# Editing a minibinder against a Nitrospira lipoprotein

Target sequence: MVTDVFAGKRFLLRNSRLWTIGGLLLCLVAAAGCPRMVSLDYQPNNPLKGQGTVGTAQFRYQASDEHRVRPRQVETDPSAKTDLFLSQEIGVFFSDALRLELSRSGYTMNDSSDRFVSGTITRFYLDWRSGEDRSFELAVDYTIQSSEHTLFSWHCSSVQKGPNMLPEDGILIRKGTADCMRRFIEAAQDARVL

Starting binder sequence: QSKQERVLAVLAKAPPKYDLILQRLETIYQESLRARARAASGAGAALAGNPAFPTEEQITAQFDELVRRFIRENPDDPELRELLLRAMQ

A model of the two together, with the target as the first chain:
Amino acid sequence: MVTDVFAGKRFLLRNSRLWTIGGLLLCLVAAAGCPRMVSLDYQPNNPLKGQGTVGTAQFRYQASDEHRVRPRQVETDPSAKTDLFLSQEIGVFFSDALRLELSRSGYTMNDSSDRFVSGTITRFYLDWRSGEDRSFELAVDYTIQSSEHTLFSWHCSSVQKGPNMLPEDGILIRKGTADCMRRFIEAAQDARVL
Amino acid sequence: QSKQERVLAVLAKAPPKYDLILQRLETIYQESLRARARAASGAGAALAGNPAFPTEEQITAQFDELVRRFIRENPDDPELRELLLRAMQ
Repeated sequence: MVTDVFAGKRFLLRNSRLWTIGGLLLCLVAAAGCPRMVSLDYQPNNPLKGQGTVGTAQFRYQASDEHRVRPRQVETDPSAKTDLFLSQEIGVFFSDALRLELSRSGYTMNDSSDRFVSGTITRFYLDWRSGEDRSFELAVDYTIQSSEHTLFSWHCSSVQKGPNMLPEDGILIRKGTADCMRRFIEAAQDARVL
Repeated sequence: QSKQERVLAVLAKAPPKYDLILQRLETIYQESLRARARAASGAGAALAGNPAFPTEEQITAQFDELVRRFIRENPDDPELRELLLRAMQ
């Protein structure tokens, strides 16, 4: 993990040419089933109130870390005809959503804070196979740490269902994300670690 | 090479017990690059004043604050402290 910053940075710079070539190949292959992009404009909506300072750290996206999908790619059934992507990396989307929800609750967001939240997204899955309906399945492991100590670990899973159409994909992802964020904040407040 | 990159280079060579602070600082650095990109694209104007989307300057201040707190709170490694102080210059 410590060496990943430089390896990741050098890897990203070297990969910009590979991403360009890979992007062209994806476009050629996807002529029969083009990848779909979903733009998410996350709107925080939790009713919870809090105070104090808290930071965030980047959420890990397990499927991407395990090389099963790309950092922006939603998990789908392997038989799915079309790949679905967000406009940003899923780990970044999740961290940003958390910052918005915590800020809405009244916390002062400061990533230099002694207390901070991070986590791992263990499932970010959209099911295309249900015919007339879609489902979004989210699973996230949250942690709250103070300096070097874990104060709180909390697991969320959420399933959201809706009609089988493109605008619904973004709506389901927003609903599932908001569901877990609200429940996490509430659980952490109940445990008095937020 | 920026101050942030020098600090991350120092911590990348540090023992594994410092992996958490390295991870946190890497996150803040990447957020600063995203803020710079938003400003360059003009998207930052729509987000001006939103406390969830700080400017690159604000994020860099958080980076620096976390480094200074780490130096203050971890007196047990004077060689690492000296390297970090130099990197912060």

The target was an ABC-type transport auxiliary lipoprotein component domain-containing protein from Nitrospira, possibly a single domain of it. The binder had 89 residues. All structures and effects on binding described here were computed, not measured, and may be mistaken.

The site spanned a target loop from N110 to D114, the strand residue F116, a second loop carrying A57 and Q58, and a helical face with V92, D96, R99 and L100. The binder's helix 2 ran across this surface from F116 to V92. Its helix 4 followed the N110 to D114 loop, and its loop residues A52 and F53 rested on target L100.

## Helix 1 and the middle of helix 2

In trial 1, A9L was predicted to boost binding, and it became the running best. Neither alanine nor leucine at this helix 1 position made steady contact with the target. Elsewhere, binder T27 traded its packing against target Q58 for F116, binder E31 hydrogen-bonded to the Q58 backbone, binder F53 reached target R99, and binder L66 left target S112. The larger side chain may have adjusted how the binder's helices sat, but no direct contact explained the gain.

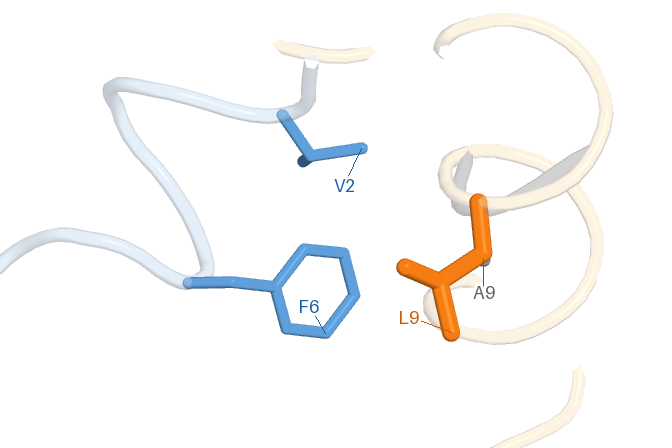
A9L near target V2 and F6, with the old binder laid onto the new pose, the old side chain in gray, the new one in orange and target residues in blue. Dashes in these pictures mark polar contacts in a single prediction; the text follows the consensus of the predictions, so the two can differ.

T27S, in trial 2, was expected to enhance affinity and was carried forward. The helix 2 threonine had lain against target A57 and F116. Serine kept the A57 contact and hydrogen-bonded to the backbone of target Q58. The pose shifted, leaving binder L20 against target F116 and Q145, while binder E31 lost its bond to Q58 and approached the like-charged target D96. Removing the methyl group plausibly let the hydroxyl settle closer to the target backbone.

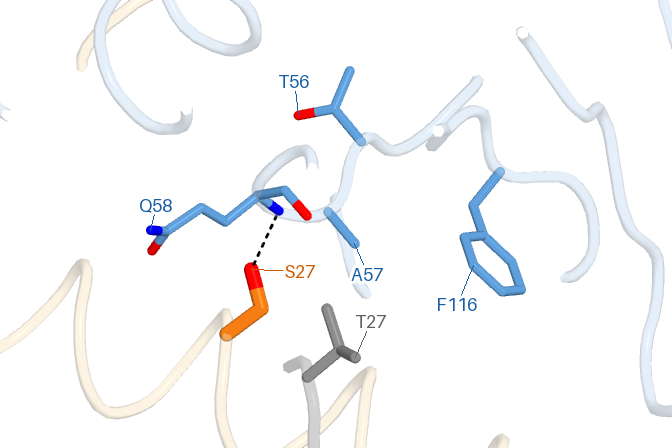
T27S with target T56, A57, Q58 and F116.

Trial 3 combined K17L + S27K + Q62K, which was predicted to bind far more weakly and was dropped. No reliable pose emerged. Binder K17, in a loop, had made no steady contact, but S27 and helix 4's Q62 had hydrogen-bonded to the backbone of target Q58 and D111, respectively. Long, charged lysines may have fitted these close contacts poorly, although no single edit could be blamed.

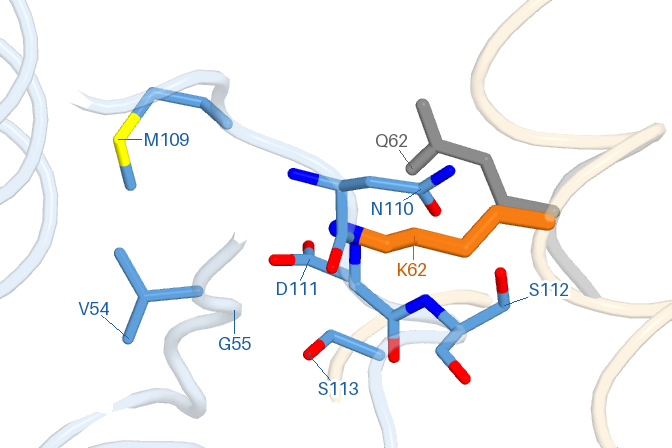
Q62K laid onto the earlier design's pose, near target M109, N110, D111 and S112.

## The arginines of helix 2

The R34K edit of trial 4 was predicted to diminish binding, so the running best stood. Like arginine, lysine lay against target V92, and it added a salt bridge to target D96 as the pose shifted. The contacts alone did not explain the loss. Arginine's broad, flat guanidinium group may have covered this surface better.

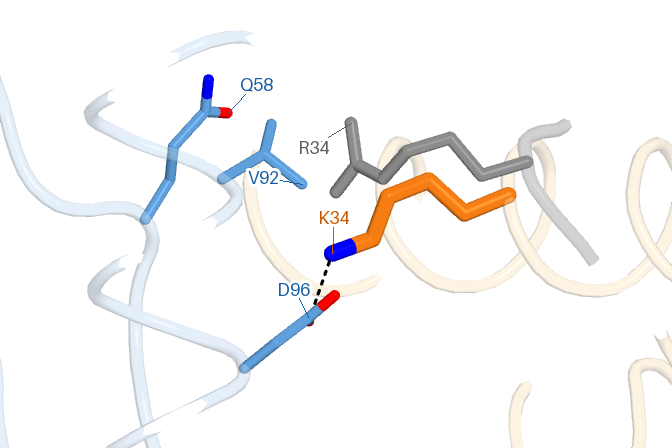
R34K with target Q58, V92 and D96.

Trial 5 made the same exchange at R24K. It was expected to reduce affinity and was not kept. Arginine had both leaned on target F116 and hydrogen-bonded to the backbone of target D111 and S113, whereas lysine retained only the F116 contact. The pose moved, taking binder L20 from target F116 and Q145 to S147 and letting binder R34 bond to target Q58. A guanidinium group can span neighboring backbone carbonyls, which lysine's compact tip apparently could not do here.

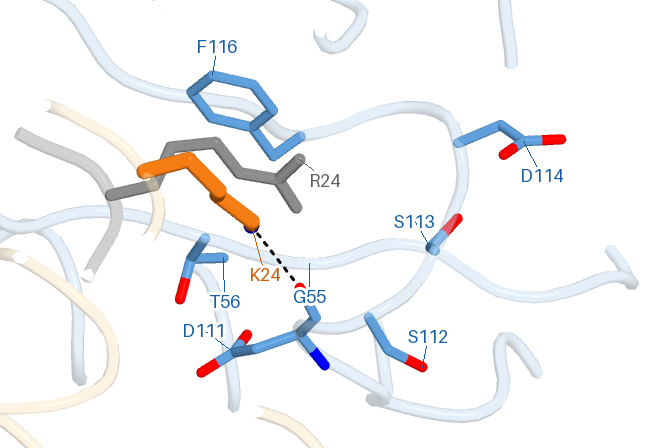
R24K with target D111, S112, S113 and F116.

## The binder loop and the target helix

With N50D in trial 6, predicted binding was essentially unchanged, and the edit was set aside. The loop asparagine had only grazed target L100, while aspartate formed a salt bridge with target R104. The pose shifted, and binder E65 lost its hydrogen bond to target S112. That loss, or the cost of drawing charges away from water, may have offset the new pairing.

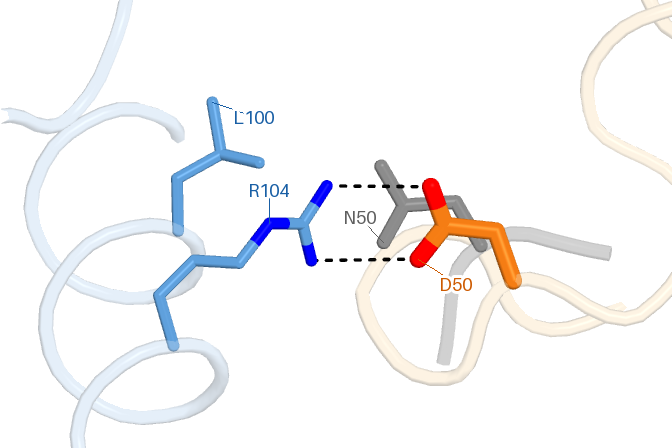
N50D with target L100 and R104.

## Helices 2 and 4 around the target's S112 loop

Trial 7, R24A + E31F + R69Y, was expected to reduce affinity sharply and was discarded. The binder could not be placed with confidence. Its R24 and helix 4's R69 had between them bonded to the target backbone from D111 to S113. Its E31 had formed a salt bridge with target R99, despite sitting near target D96. Removing so much polar anchoring probably mattered, but the edits' separate effects were unknown.

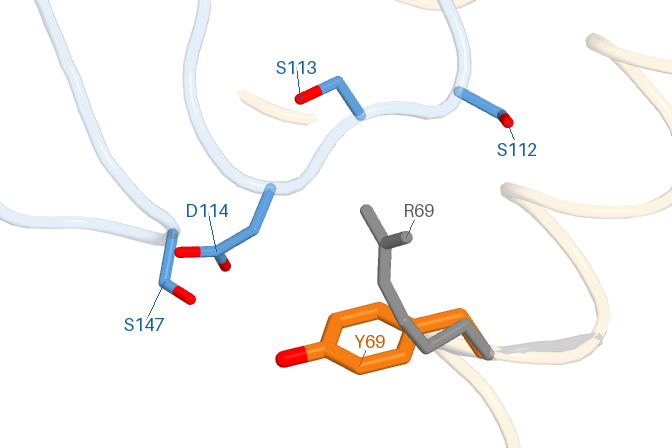
R69Y laid onto the earlier design's pose, with target S112, S113, D114 and S147.

L20I + R24F + L66N, in trial 8, was predicted to diminish binding greatly, and the running best remained. Again the pose was uncertain. Binder L20 had covered target F116 and Q145, and binder L66 had rested against target S112. Isoleucine altered the shape of the former and asparagine made the latter polar. Phenylalanine at 24 could not donate arginine's hydrogen bonds, a likely but unisolated contributor.

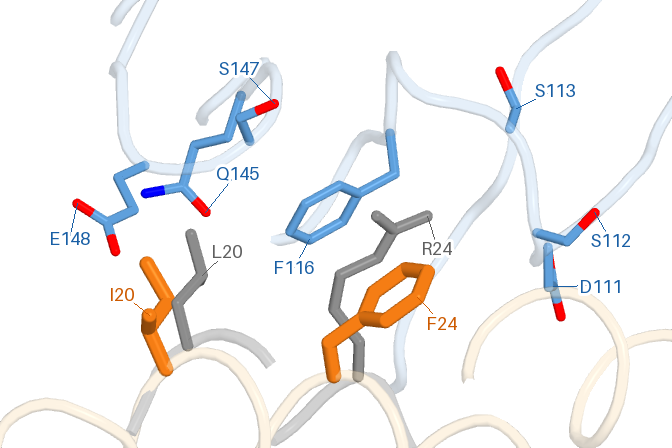
R24F and L20I laid onto the earlier design's pose, with target D111, S113, F116 and Q145.

Trial 9 introduced I21Y, which was expected to leave affinity about the same and was not adopted. Neither side chain at this helix 2 position touched the target steadily, so the ring apparently had little to offer. Binder R69 gained contact with target D114, while target R99 lost its salt bridge to binder E31 and its hydrogen bond to the backbone of binder A52.

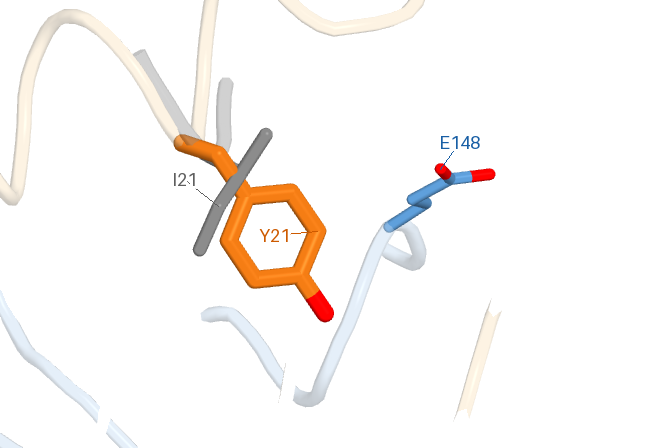
I21Y with target E148.

## Arginine contacts and the target's helical face

In trial 10, R34I was predicted to bind much more weakly and was rejected. Arginine had lain against target V92, yet a hydrophobic replacement left no dependable pose. Isoleucine is short, uncharged and branched near the backbone. Together with the milder loss from lysine, this suggested that reach and positive charge both mattered near the acidic target D96, with arginine's shape preferred.

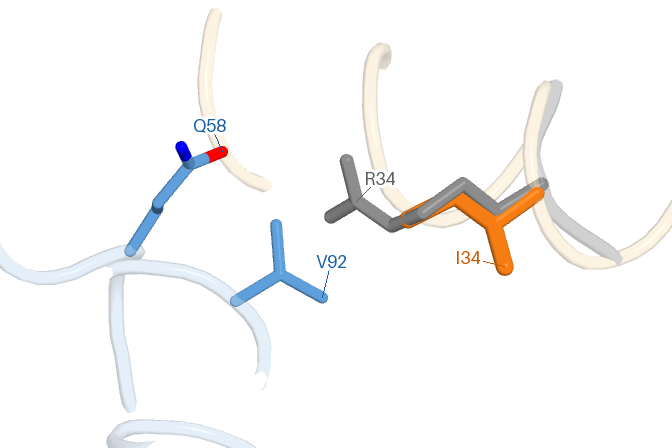
R34I laid onto the earlier design's pose, with target Q58 and V92.

A large drop in affinity was expected from R24W + F53V + Q62R in trial 11, and the set was abandoned. The model found no convincing placement. Tryptophan lacked R24's forked set of hydrogen-bond donors, and valine shortened a binder loop side chain that had lain against target D96 and L100. Arginine lengthened binder Q62, which had fitted against target N110 and bonded to the D111 backbone. Any of these could have contributed.

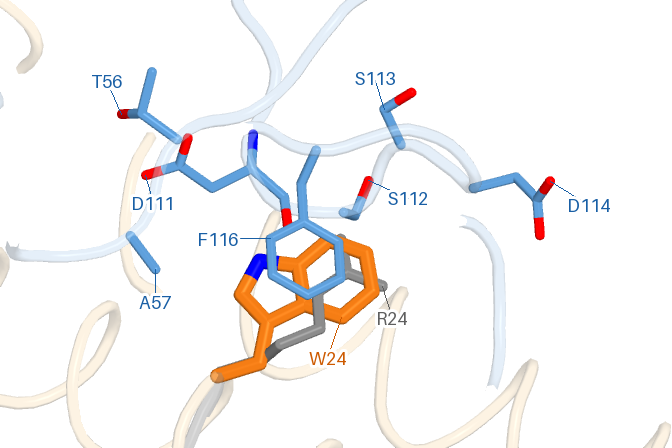
R24W laid onto the earlier design's pose, with target D111, S112, S113 and F116.

A52S, in trial 12, was predicted to bind more weakly and was not retained. The loop alanine had touched target R99 and L100, and its backbone had hydrogen-bonded to R99. Serine kept the packing but lost that bond, and binder E31 lost its salt bridge to R99. Both had also vanished in trial 9 without evident cost, so a hydroxyl beside the hydrophobic L100 may have been part of the problem.

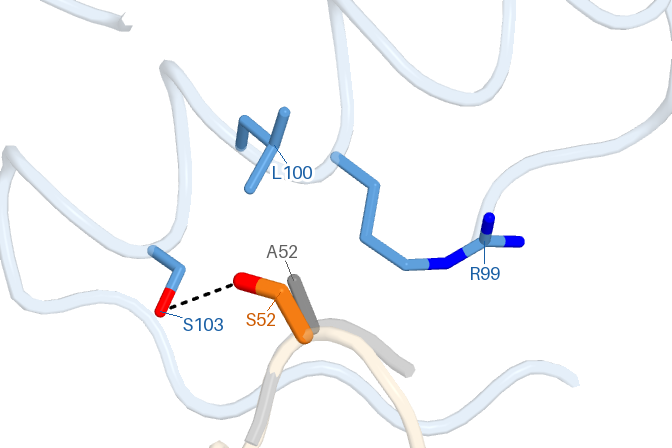
A52S with target R99, L100 and S103.

## Polar contacts with the target loops

Trial 13 tested R24Q alone. It was predicted to diminish binding severely and was dropped, with no trustworthy pose. Glutamine can donate hydrogen bonds, but it is neutral and shorter than arginine, and probably could not span the target's D111 and S113 backbone while covering F116. This edit showed that replacing R24 could by itself cause a loss as large as those in trials 7, 8 and 11.

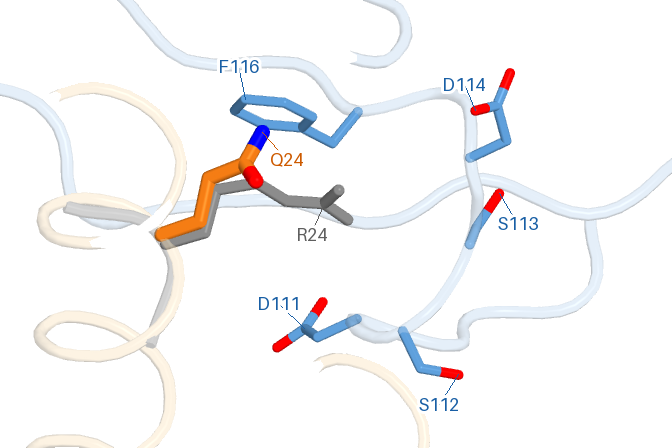
R24Q laid onto the earlier design's pose, with target D111, S112, S113 and F116.

Little change in affinity was expected from E65D in trial 14, and the running best kept its glutamate. That helix 4 side chain had touched and hydrogen-bonded to target S112, which the shorter aspartate scarcely reached. The bond therefore seemed to contribute little, perhaps because water could replace it.

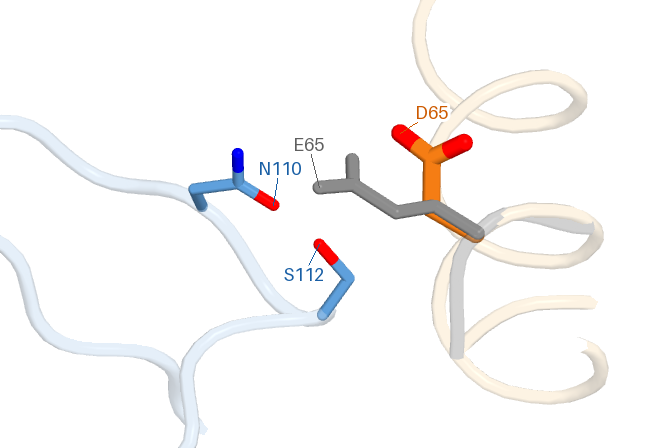
E65D with target N110 and S112.

In trial 15, Q23H was predicted to bind more tightly, and it became the running best. The helix 2 glutamine had merely brushed target S118. Histidine hydrogen-bonded to the backbone of target Q58 and lay against target R60. Its rigid ring offered both a flat surface and a polar nitrogen, plausibly reinforcing the hold that binder S27 had on the same loop.

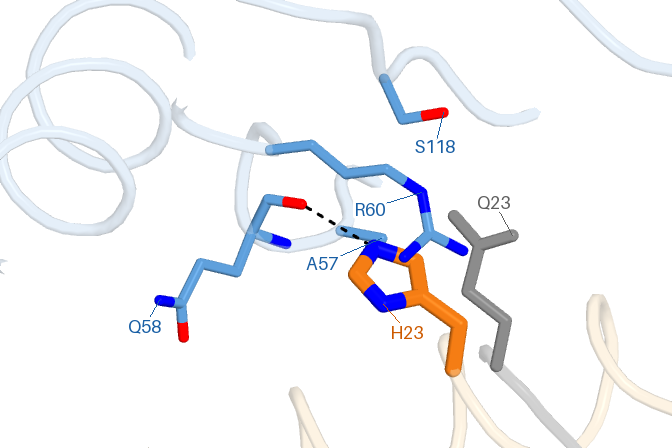
Q23H with target A57, Q58, R60 and S118.

Trial 16, L20F + S27I + R69E, was expected to reduce affinity drastically and was discarded. Its pose could not be resolved reliably. Phenylalanine enlarged the binder side chain facing target F116 and Q145, and isoleucine removed the hydroxyl beside target Q58. Glutamate replaced a donor to the backbone of target S112 and S113 with a negative charge near target D114. Each was a plausible liability, and none was tested alone.

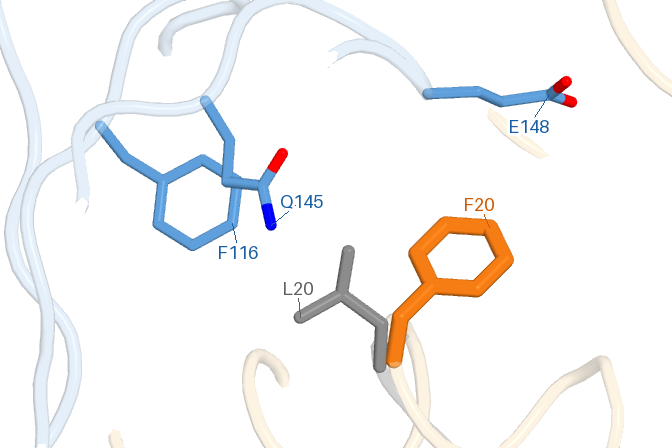
L20F laid onto the earlier design's pose, with target F116, Q145 and E148.

E31Y + R69K + E73R, in trial 17, was predicted to boost binding and was kept. Binder E31 had sat near the like-charged target D96, whereas tyrosine removed that charge and lay against target R99. On helix 4, K69 kept the backbone bond to target S112, lost the one to S113 and formed a salt bridge with target D114. Binder R73 also paired with D114, where glutamate had only skimmed target S147. Meanwhile binder R34 paired with target D96, though close to the positive R99, and binder A52 lost its packing against R99 and L100. Better charge matching was a likely reason for the gain, but the credit belonged to the set.

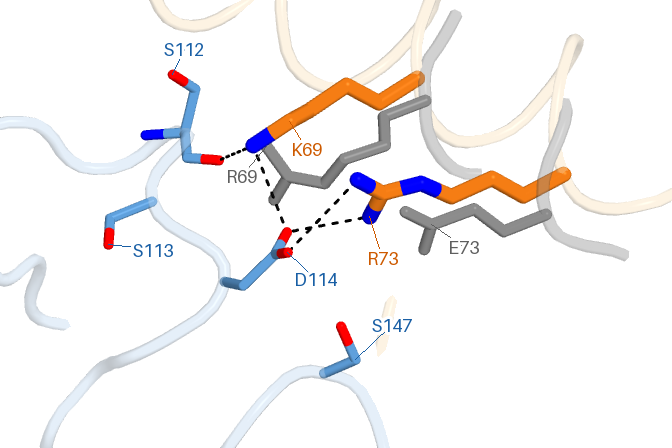
R69K and E73R with target S112, S113, D114 and S147.

## What this target wants from a binder

The overall best design carried A9L + Q23H + S27 in place of T27 from the single-edit trials, together with E31Y + R69K + E73R. It was predicted to bind far more tightly than the start, with a confidently modelled interface.

Final binder sequence: QSKQERVLLVLAKAPPKYDLILHRLESIYQYSLRARARAASGAGAALAGNPAFPTEEQITAQFDELVRKFIRRNPDDPELRELLLRAMQ

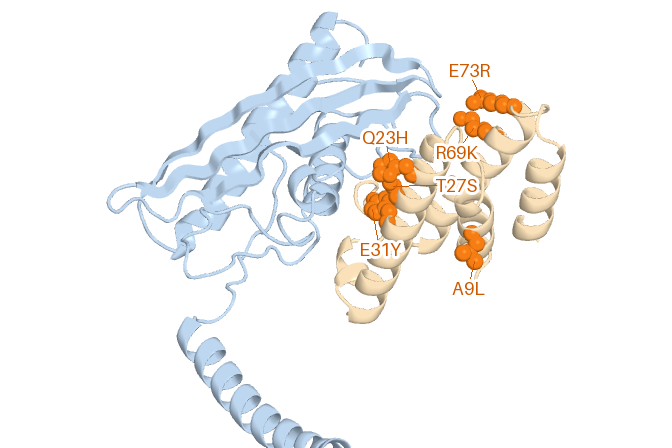
The whole final complex, with the target in pale blue, the binder in pale orange and side chains that differ from the start as orange spheres.

The predictions favored hydrogen bonds to the backbone of the target's loops. Binder position 24 needed arginine, to reach target D111 and S113 while lying on F116. Histidine at 23 and a small serine at 27 suited the backbone of target Q58. Binder position 34 also preferred arginine, beside target V92 and D96. As a group, tyrosine at 31 against target R99 and positive side chains at 69 and 73 near target D114 were favored.

Binder L20 on target F116, I28 on D111, F53 on L100, Q62 by N110 and D111, and L66 on S112 completed the interface, although none was varied alone. Leucine at binder position 9 helped without a steady contact, while positions 21, 50 and 65 were indifferent to the edits tried.

The predictions argued against replacing binder R24 or R34, even with lysine, and against serine at 52. Less firmly, they disfavored bulky side chains at 27 and acidic ones facing target D96 or D114. An added salt bridge alone was no guarantee of tighter predicted binding.